# Redesigning a minibinder for a winged helix protein

The binder covers a largely helical surface, a mix of hydrophobic and polar side chains, on a winged helix DNA-binding domain-containing protein from Eubacteriales.

Target sequence: MAERNEMDISIDKFIHEPARLLILAHLATKEASEVSFNDLKSALDMTAGNLSVQLRNLEEVGYIKVDKAIEKRKTVTRVSMKPQGYEAFMQYLDNMEKIIRTIKD

Starting binder, 92 residues: NDDEEDSEEDKKKKKKRELKEELLSQTVLIIMYVFRVFMRRLEEALAKGASDEKIEKIVRGYLAFVKKMKKKFPEKSEILKNLKKIFLKKAQ

Predicted structure:
Amino acid sequence: MAERNEMDISIDKFIHEPARLLILAHLATKEASEVSFNDLKSALDMTAGNLSVQLRNLEEVGYIKVDKAIEKRKTVTRVSMKPQGYEAFMQYLDNMEKIIRTIKD
Amino acid sequence: NDDEEDSEEDKKKKKKRELKEELLSQTVLIIMYVFRVFMRRLEEALAKGASDEKIEKIVRGYLAFVKKMKKKFPEKSEILKNLKKIFLKKAQ
């Protein structure tokens, strides 16, 4: 007899956090291309401190690449999506779709 | 008594409904954000007098996003259709 198991469909709570979600959504529009810290900050309407924390968190889990350089006495920070991050974001969207379809009104 | 208390089953059902509503709201959040990103790129390119090739690349990028989101979230097809109309009108 086949085992009776309910399918487990879960949302990645790390990606579900609105600030990280929109950072990943933004980077997905750029594929592998870089985006500056200032462009992200402006588009997301975030403080620099909060954005810095979120980018650090995303970098630590391997979803994004953060490149910092000093150019003409200024720190220039550029951000890009890594393949692992894109895959995780797409899986998050797939899981959202599945959960929405499973929960009836 | 007509309203004694919520069961654990009712609390679980309420949590699932709240989750679905939250996920639908997050879907709208993504849709609106990406629309704004592409609209800004389009507007900046038009203001700079960008080539037809550059404008077409921006438009193709947005249309690809719309197509993908309509497939994943058919419940949001109307908002995606309306935003696409606004976007294409600006691109003309």
């Amino acid at each position: 007899m086949a085992e009776r198991n309910e399918m487990d469909i879960s949302i990645d709570k790390f990606i579900h956090e609105p600030a990280r979600l929109l950072i990943l959504a933004h980077l997905a529009t750029k594929e592998a291309s870089e985006v500056s810290f200032n462009d992200l900050k402006s588009a997301l309407d975030m403080t620099a401190g909060n954005l810095s924390v979120q980018l650090r968190n995303l970098e630590e889990v391997g979803y994004i690449k953060v490149d910092k350089a000093i150019e003409k006495r200024k720190t220039v920070t550029r951000v890009s999506m890594k393949p692992q991050g894109y895959e995780a974001f797409m899986q998050y969207l797939d899981n959202m779709e599945k959960i929405i379809r499973t929960i009836k009104d | 008594n007509d309203d004694e208390e919520d069961s654990e089953e009712d609390k679980k059902k309420k949590k699932k409904r709240e989750l679905k509503e939250e996920l639908l709201s997050q879907t709208v959040l993504i849709i609106m954000y990406v629309f704004r990103v592409f609209m800004r790129r389009l507007e900046e390119a038009l203001a700079k007098g960008a080539s037809d090739e550059k404008i077409e690349k921006i438009v193709r990028g947005y249309l690809a996003f719309v197509k993908k989101m309509k497939k994943k979230f058919p419940e949001k097809s109307e908002i995606l259709k309306n935003l696409k109309k606004i976007f294409l009108k600006k691109a003309q």

All structures and binding changes here are computed from modelled interfaces, not measured. Each variant is compared with its parent, the best design so far. Residues belong to the binder unless assigned to the target.

## 1. F38Y

Problem: Is F38Y predicted to be enhancing, neutral or detrimental for affinity?

Solution: Enhancing, so it is carried forward. Both rings rest against target T29 from the first helix. The added hydroxyl may suit this polar loop, but no new contact explains the gain.

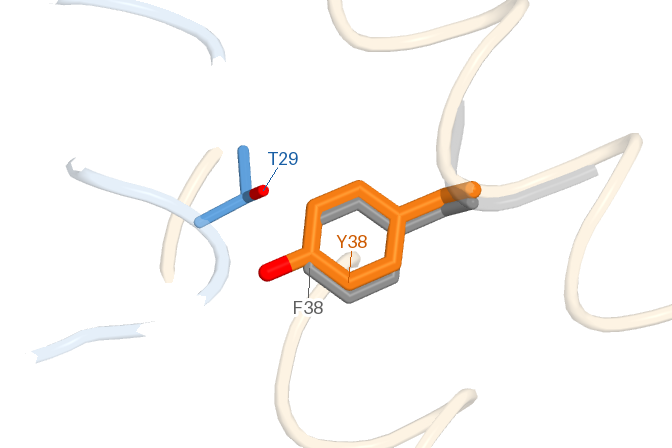
F38Y beside target T29, with the old side chain gray, the new one orange and the target blue. Here and below, any dashes link polar atoms that lie close in one sampled model; the description keeps to bonds found in a majority of the models.

## 2. L24V, Y38N, P74D

Problem: How should this variant rank against the parent in predicted binding?

Solution: Far below it. In the parent, L24 meets target I100, Y38 meets target T29, and loop residue P74 meets target R101. The variant has no reliable pose. Shrinking two packing side chains may contribute, but no mutation is isolated.

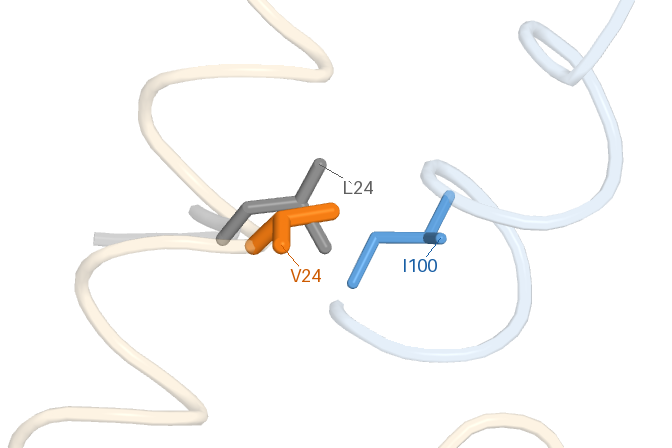
L24V near target I100.

## 3. Y33F

Problem: What is the predicted binding consequence of Y33F?

Solution: Greatly reduced binding. The first-helix ring still lies against target L22, H26, A43 and L44, and adds target A25, but its hydrogen bond to target H26 disappears. Q26 also leaves target L21. Packing alone apparently cannot replace the hydroxyl's bond.

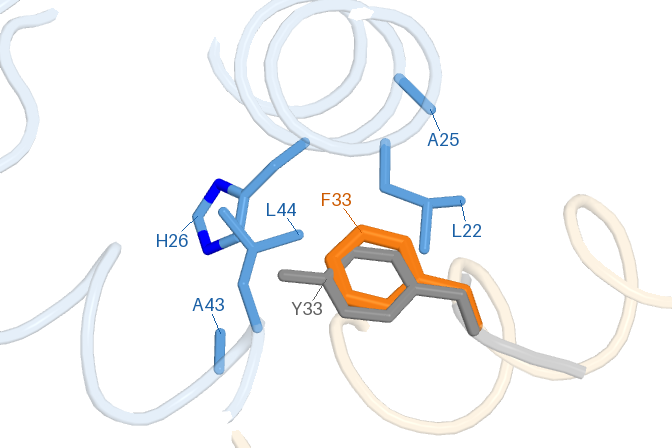
Y33F among target L22, A25, H26, A43 and L44.

## 4. K12E, E22Q, R40V

Problem: How is the computed effect of these first-helix mutations classified?

Solution: Roughly neutral, and the parent stays. Q22 gives up E22's packing and hydrogen bond with target H16, V40 loses a faint touch on target S42 and A43, and position 12 has no lasting contact either way. The lost contacts seem dispensable in this combination.

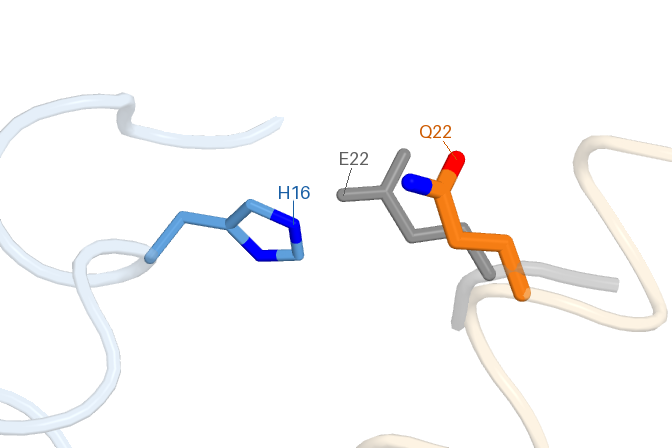
E22Q near target H16.

## 5. I30V, K68M

Problem: Where does this pair rank in predicted binding?

Solution: Above the parent, and both mutations are kept. The smaller V30 still meets target L21, while M68, on the second helix, still meets target M90. Uncharged methionine may suit that hydrophobic neighbour better than lysine, though either mutation could supply the gain.

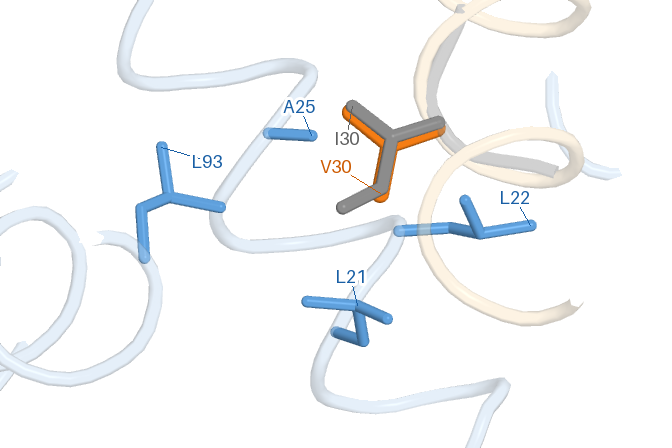
I30V with target L21, L22, A25 and L93.

## 6. K16Q, V37L, E56D

Problem: What do these mutations mean for modelled binding?

Solution: It is essentially unaltered, so the parent stays. Q16 keeps touching target I103 but loses the salt bridge to target E6. L37 reaches target T29 as well as H26, while R41 loses a bond to that threonine's backbone. Position 56 stays off the interface. Gains and losses may cancel.

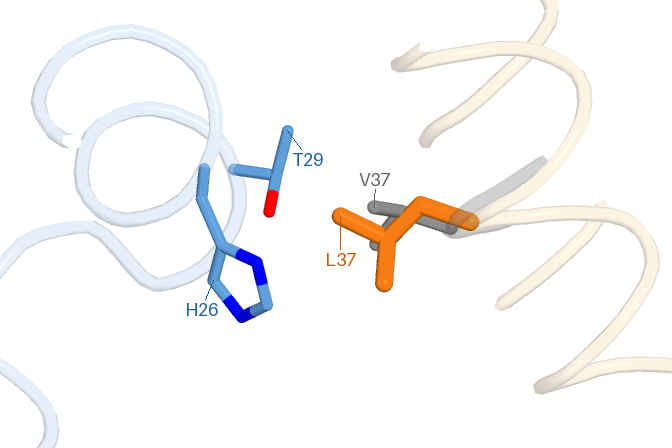
V37L beside target H26 and T29.

## 7. S25G, M32N, I86K

Problem: Do these mutations raise, preserve or lower predicted affinity?

Solution: They raise it, and all three are carried forward. None of these positions steadily touches the target, before or after. Elsewhere, Y38 gains a hydrogen bond to the backbone of target K30, while R41 leaves that like-charged lysine and loses a bond to target T29's backbone. The benefit may be an indirect adjustment of fit.

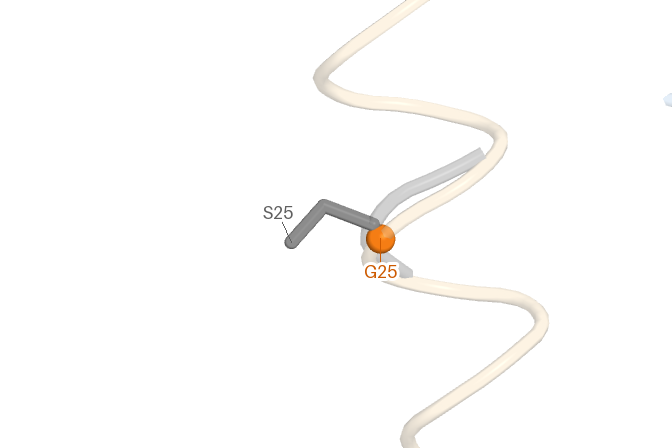
S25G, with no target residue close enough to draw.

## 8. K20Y, L23K, K72F

Problem: How does this variant's predicted binding rank against the parent's?

Solution: Far below, with no dependable pose. The parent's L23 nestles among target I11, M96, I99 and I100, where a lysine's charge is probably costly. K20's bond to the backbone of target I103 and K72's salt bridges to target D94 and E97 also rely on groups now removed.

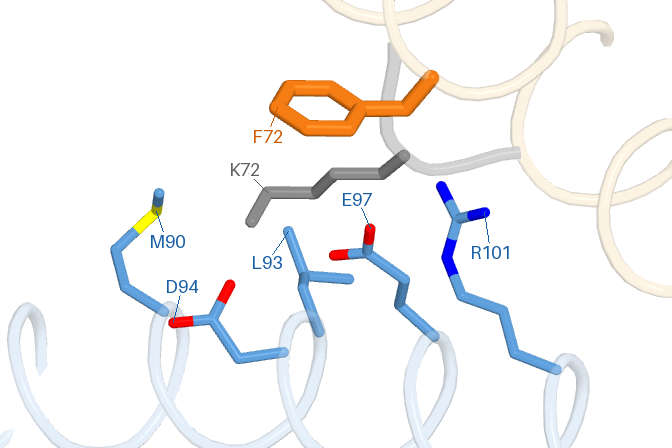
K72F, overlaid on the parent's pose, near target M90, L93, D94, E97 and R101.

## 9. R36F, G61E, E75M

Problem: What happens to computed binding with these mutations?

Solution: It is reduced. F36 gains packing on target A43, M75 settles against target I100, and position 61 remains marginal. However, Q26 loses a hydrogen bond to target H16, K72 stops packing on target E97, and R41 approaches target K30 again. The added hydrophobic contacts apparently do not compensate.

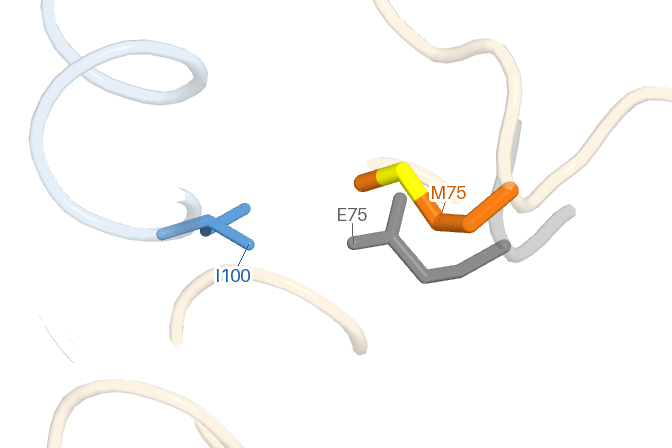
E75M beside target I100.

## 10. L23Y, Y33A, K57H

Problem: How is this variant's effect on predicted affinity classified?

Solution: Detrimental. Y23 trades target M96 for target H16, while A33 only grazes the tyrosine's former site and cannot bond to target H26. H57, on the second helix, adds a hydrogen bond to target E31. Losing Y33 probably hurts, although the drop is smaller than with Y33F alone, perhaps because new contacts offset it.

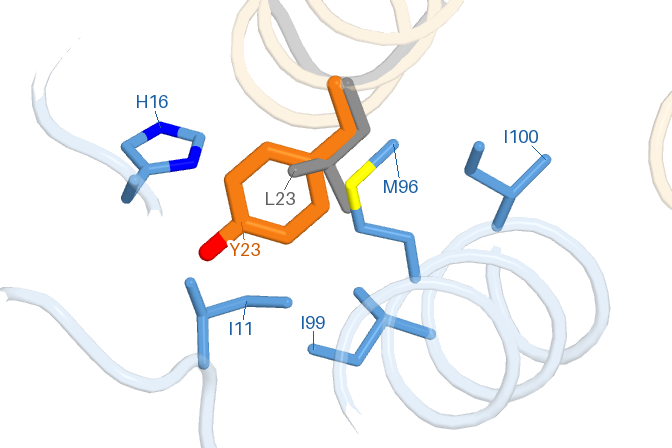
L23Y among target I11, H16, M96, I99 and I100.

## 11. Q26E, Y33V

Problem: Where do the predictions place this pair relative to the parent?

Solution: Far below it. E26 still lies against target H16 and L21 but loses glutamine's hydrogen bonds to the histidine. V33 retains only target L22 and L44. The missing bond to target H26 is again a likely cause, though Q26E may contribute.

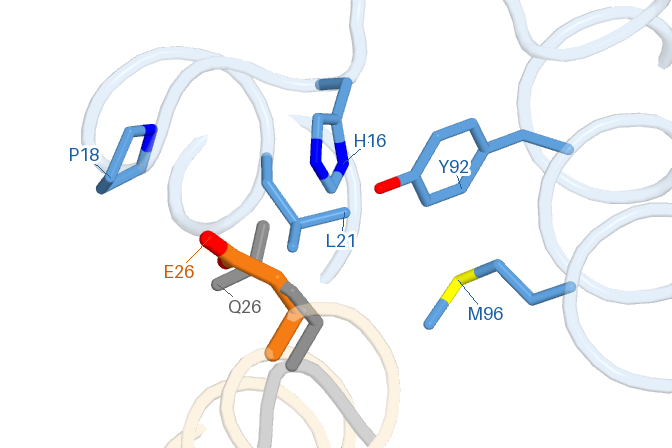
Q26E near target H16, P18, L21, Y92 and M96.

## 12. Y33K, R41L, F73Q

Problem: What binding consequence is expected from these mutations?

Solution: Greatly reduced binding, with no trustworthy pose. Lysine replaces the ring beside target H26, leucine cannot make R41's hydrogen bond to target T29, and glutamine replaces the loop phenylalanine covering target M96, E97 and I100. Any of these could matter.

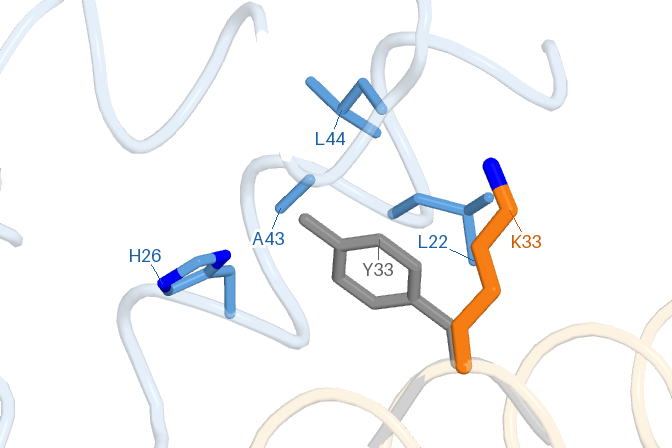
Y33K, overlaid on the parent's pose, among target L22, H26, A43 and L44.

## 13. Q26Y

Problem: Is Q26Y enhancing, neutral or detrimental for modelled affinity?

Solution: About neutral, so Q26 stays. Tyrosine loses the hydrogen bonds to target H16 but keeps packing on target H16 and L21 and adds target P18. Y38's bond to target K30 also goes. Those bonds appear replaceable, perhaps by the ring's broader packing.

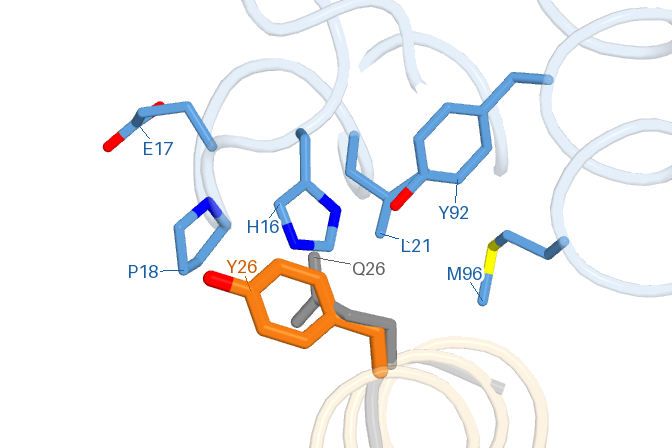
Q26Y near target H16, E17, P18, L21, Y92 and M96.

## 14. Y38E, A64L, K72D

Problem: How should this variant rank in computed binding?

Solution: Far below the parent. E38 gains a hydrogen bond to target T29 and a salt bridge to target K30, and position 64 remains peripheral. D72 loses the salt bridges to target D94 and E97 and puts negative charge beside that aspartate. Repulsion is a plausible cause, as is losing the Y38 ring.

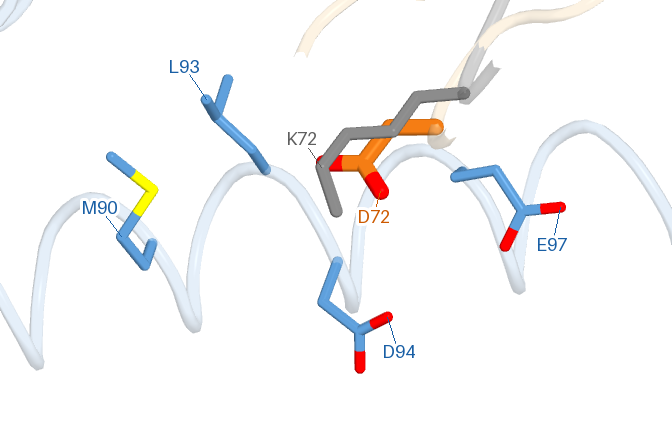
K72D near target M90, L93, D94 and E97.

## 15. K20N, V30T

Problem: What does this pair do to predicted binding?

Solution: It reduces it greatly, and no pose is reliable. Asparagine may be too short to match K20's reach across target I100 and I103, while threonine brings a hydroxyl to V30's hydrophobic site by target L21. The two effects cannot be separated.

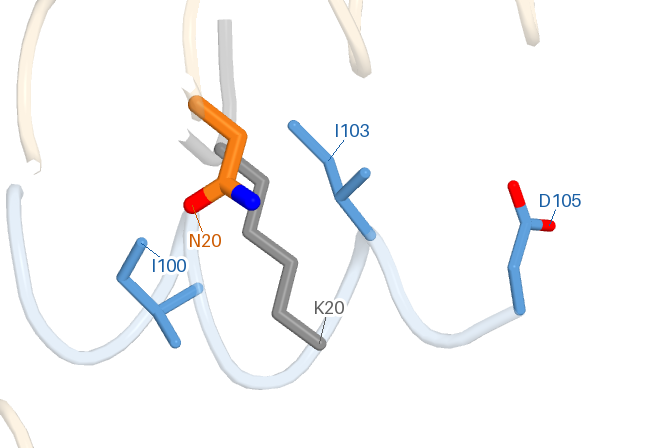
K20N near target I100, I103 and D105.

## 16. Y33F, K72Q

Problem: How is the predicted effect of this pair on affinity classified?

Solution: Strongly detrimental. F33 keeps its packing but cannot bond to target H26. Q72 replaces the salt bridges to target D94 and E97 with a hydrogen bond to the aspartate. Since Y33F alone already causes a large drop, the cost of K72Q is unclear.

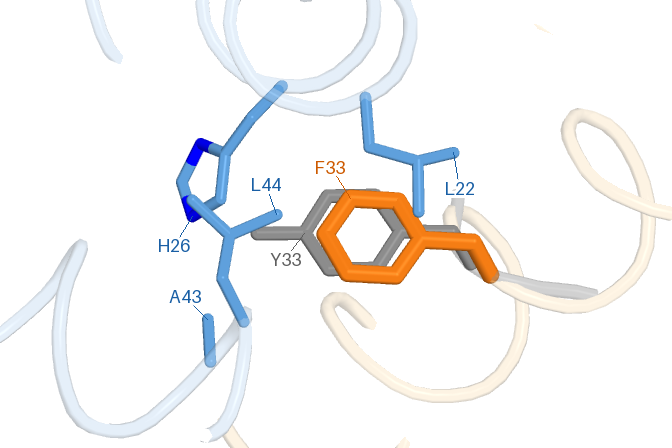
Y33F among target L22, H26, A43 and L44.

## What the target wants

The best design is variant 7, carrying S25G, I30V, M32N, F38Y, K68M and I86K. It has a confidently modelled interface and is predicted to bind far better than the start.

Final sequence: NDDEEDSEEDKKKKKKRELKEELLGQTVLVINYVFRVYMRRLEEALAKGASDEKIEKIVRGYLAFVKMMKKKFPEKSEILKNLKKKFLKKAQ

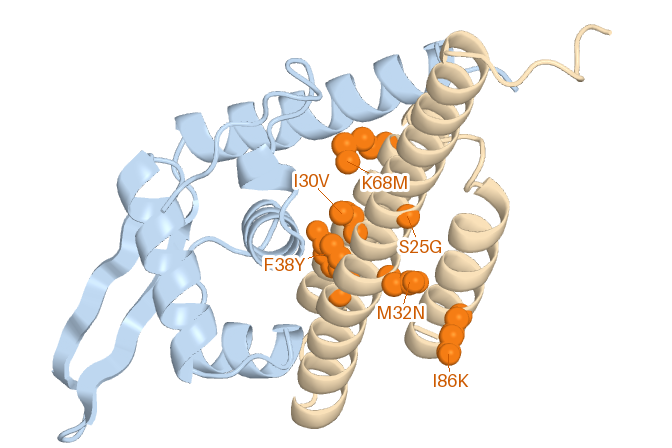
The final complex, with the target pale blue, the binder pale orange and side chains that differ from the start as orange spheres.

The predictions most clearly favor tyrosine at binder position 33, packing among target L22, A43 and L44 while bonding to target H26. They also prefer tyrosine to phenylalanine at 38, beside target T29 and K30.

With less certainty, because these positions change only in groups, they favor hydrophobic L23 and L24 on the patch around target I100, V30 on target L21, M68 on target M90, and F73 over target M96. They likewise favor the long K20 reaching target I103 and the positive K72 facing target D94 and E97. Position 26 accepts glutamine or tyrosine beside target H16.

The predictions argue against replacing Y33, adding polar groups at 23 or 30, or facing the target's acidic pair with negative charge. Extra contacts alone do not ensure better predicted binding.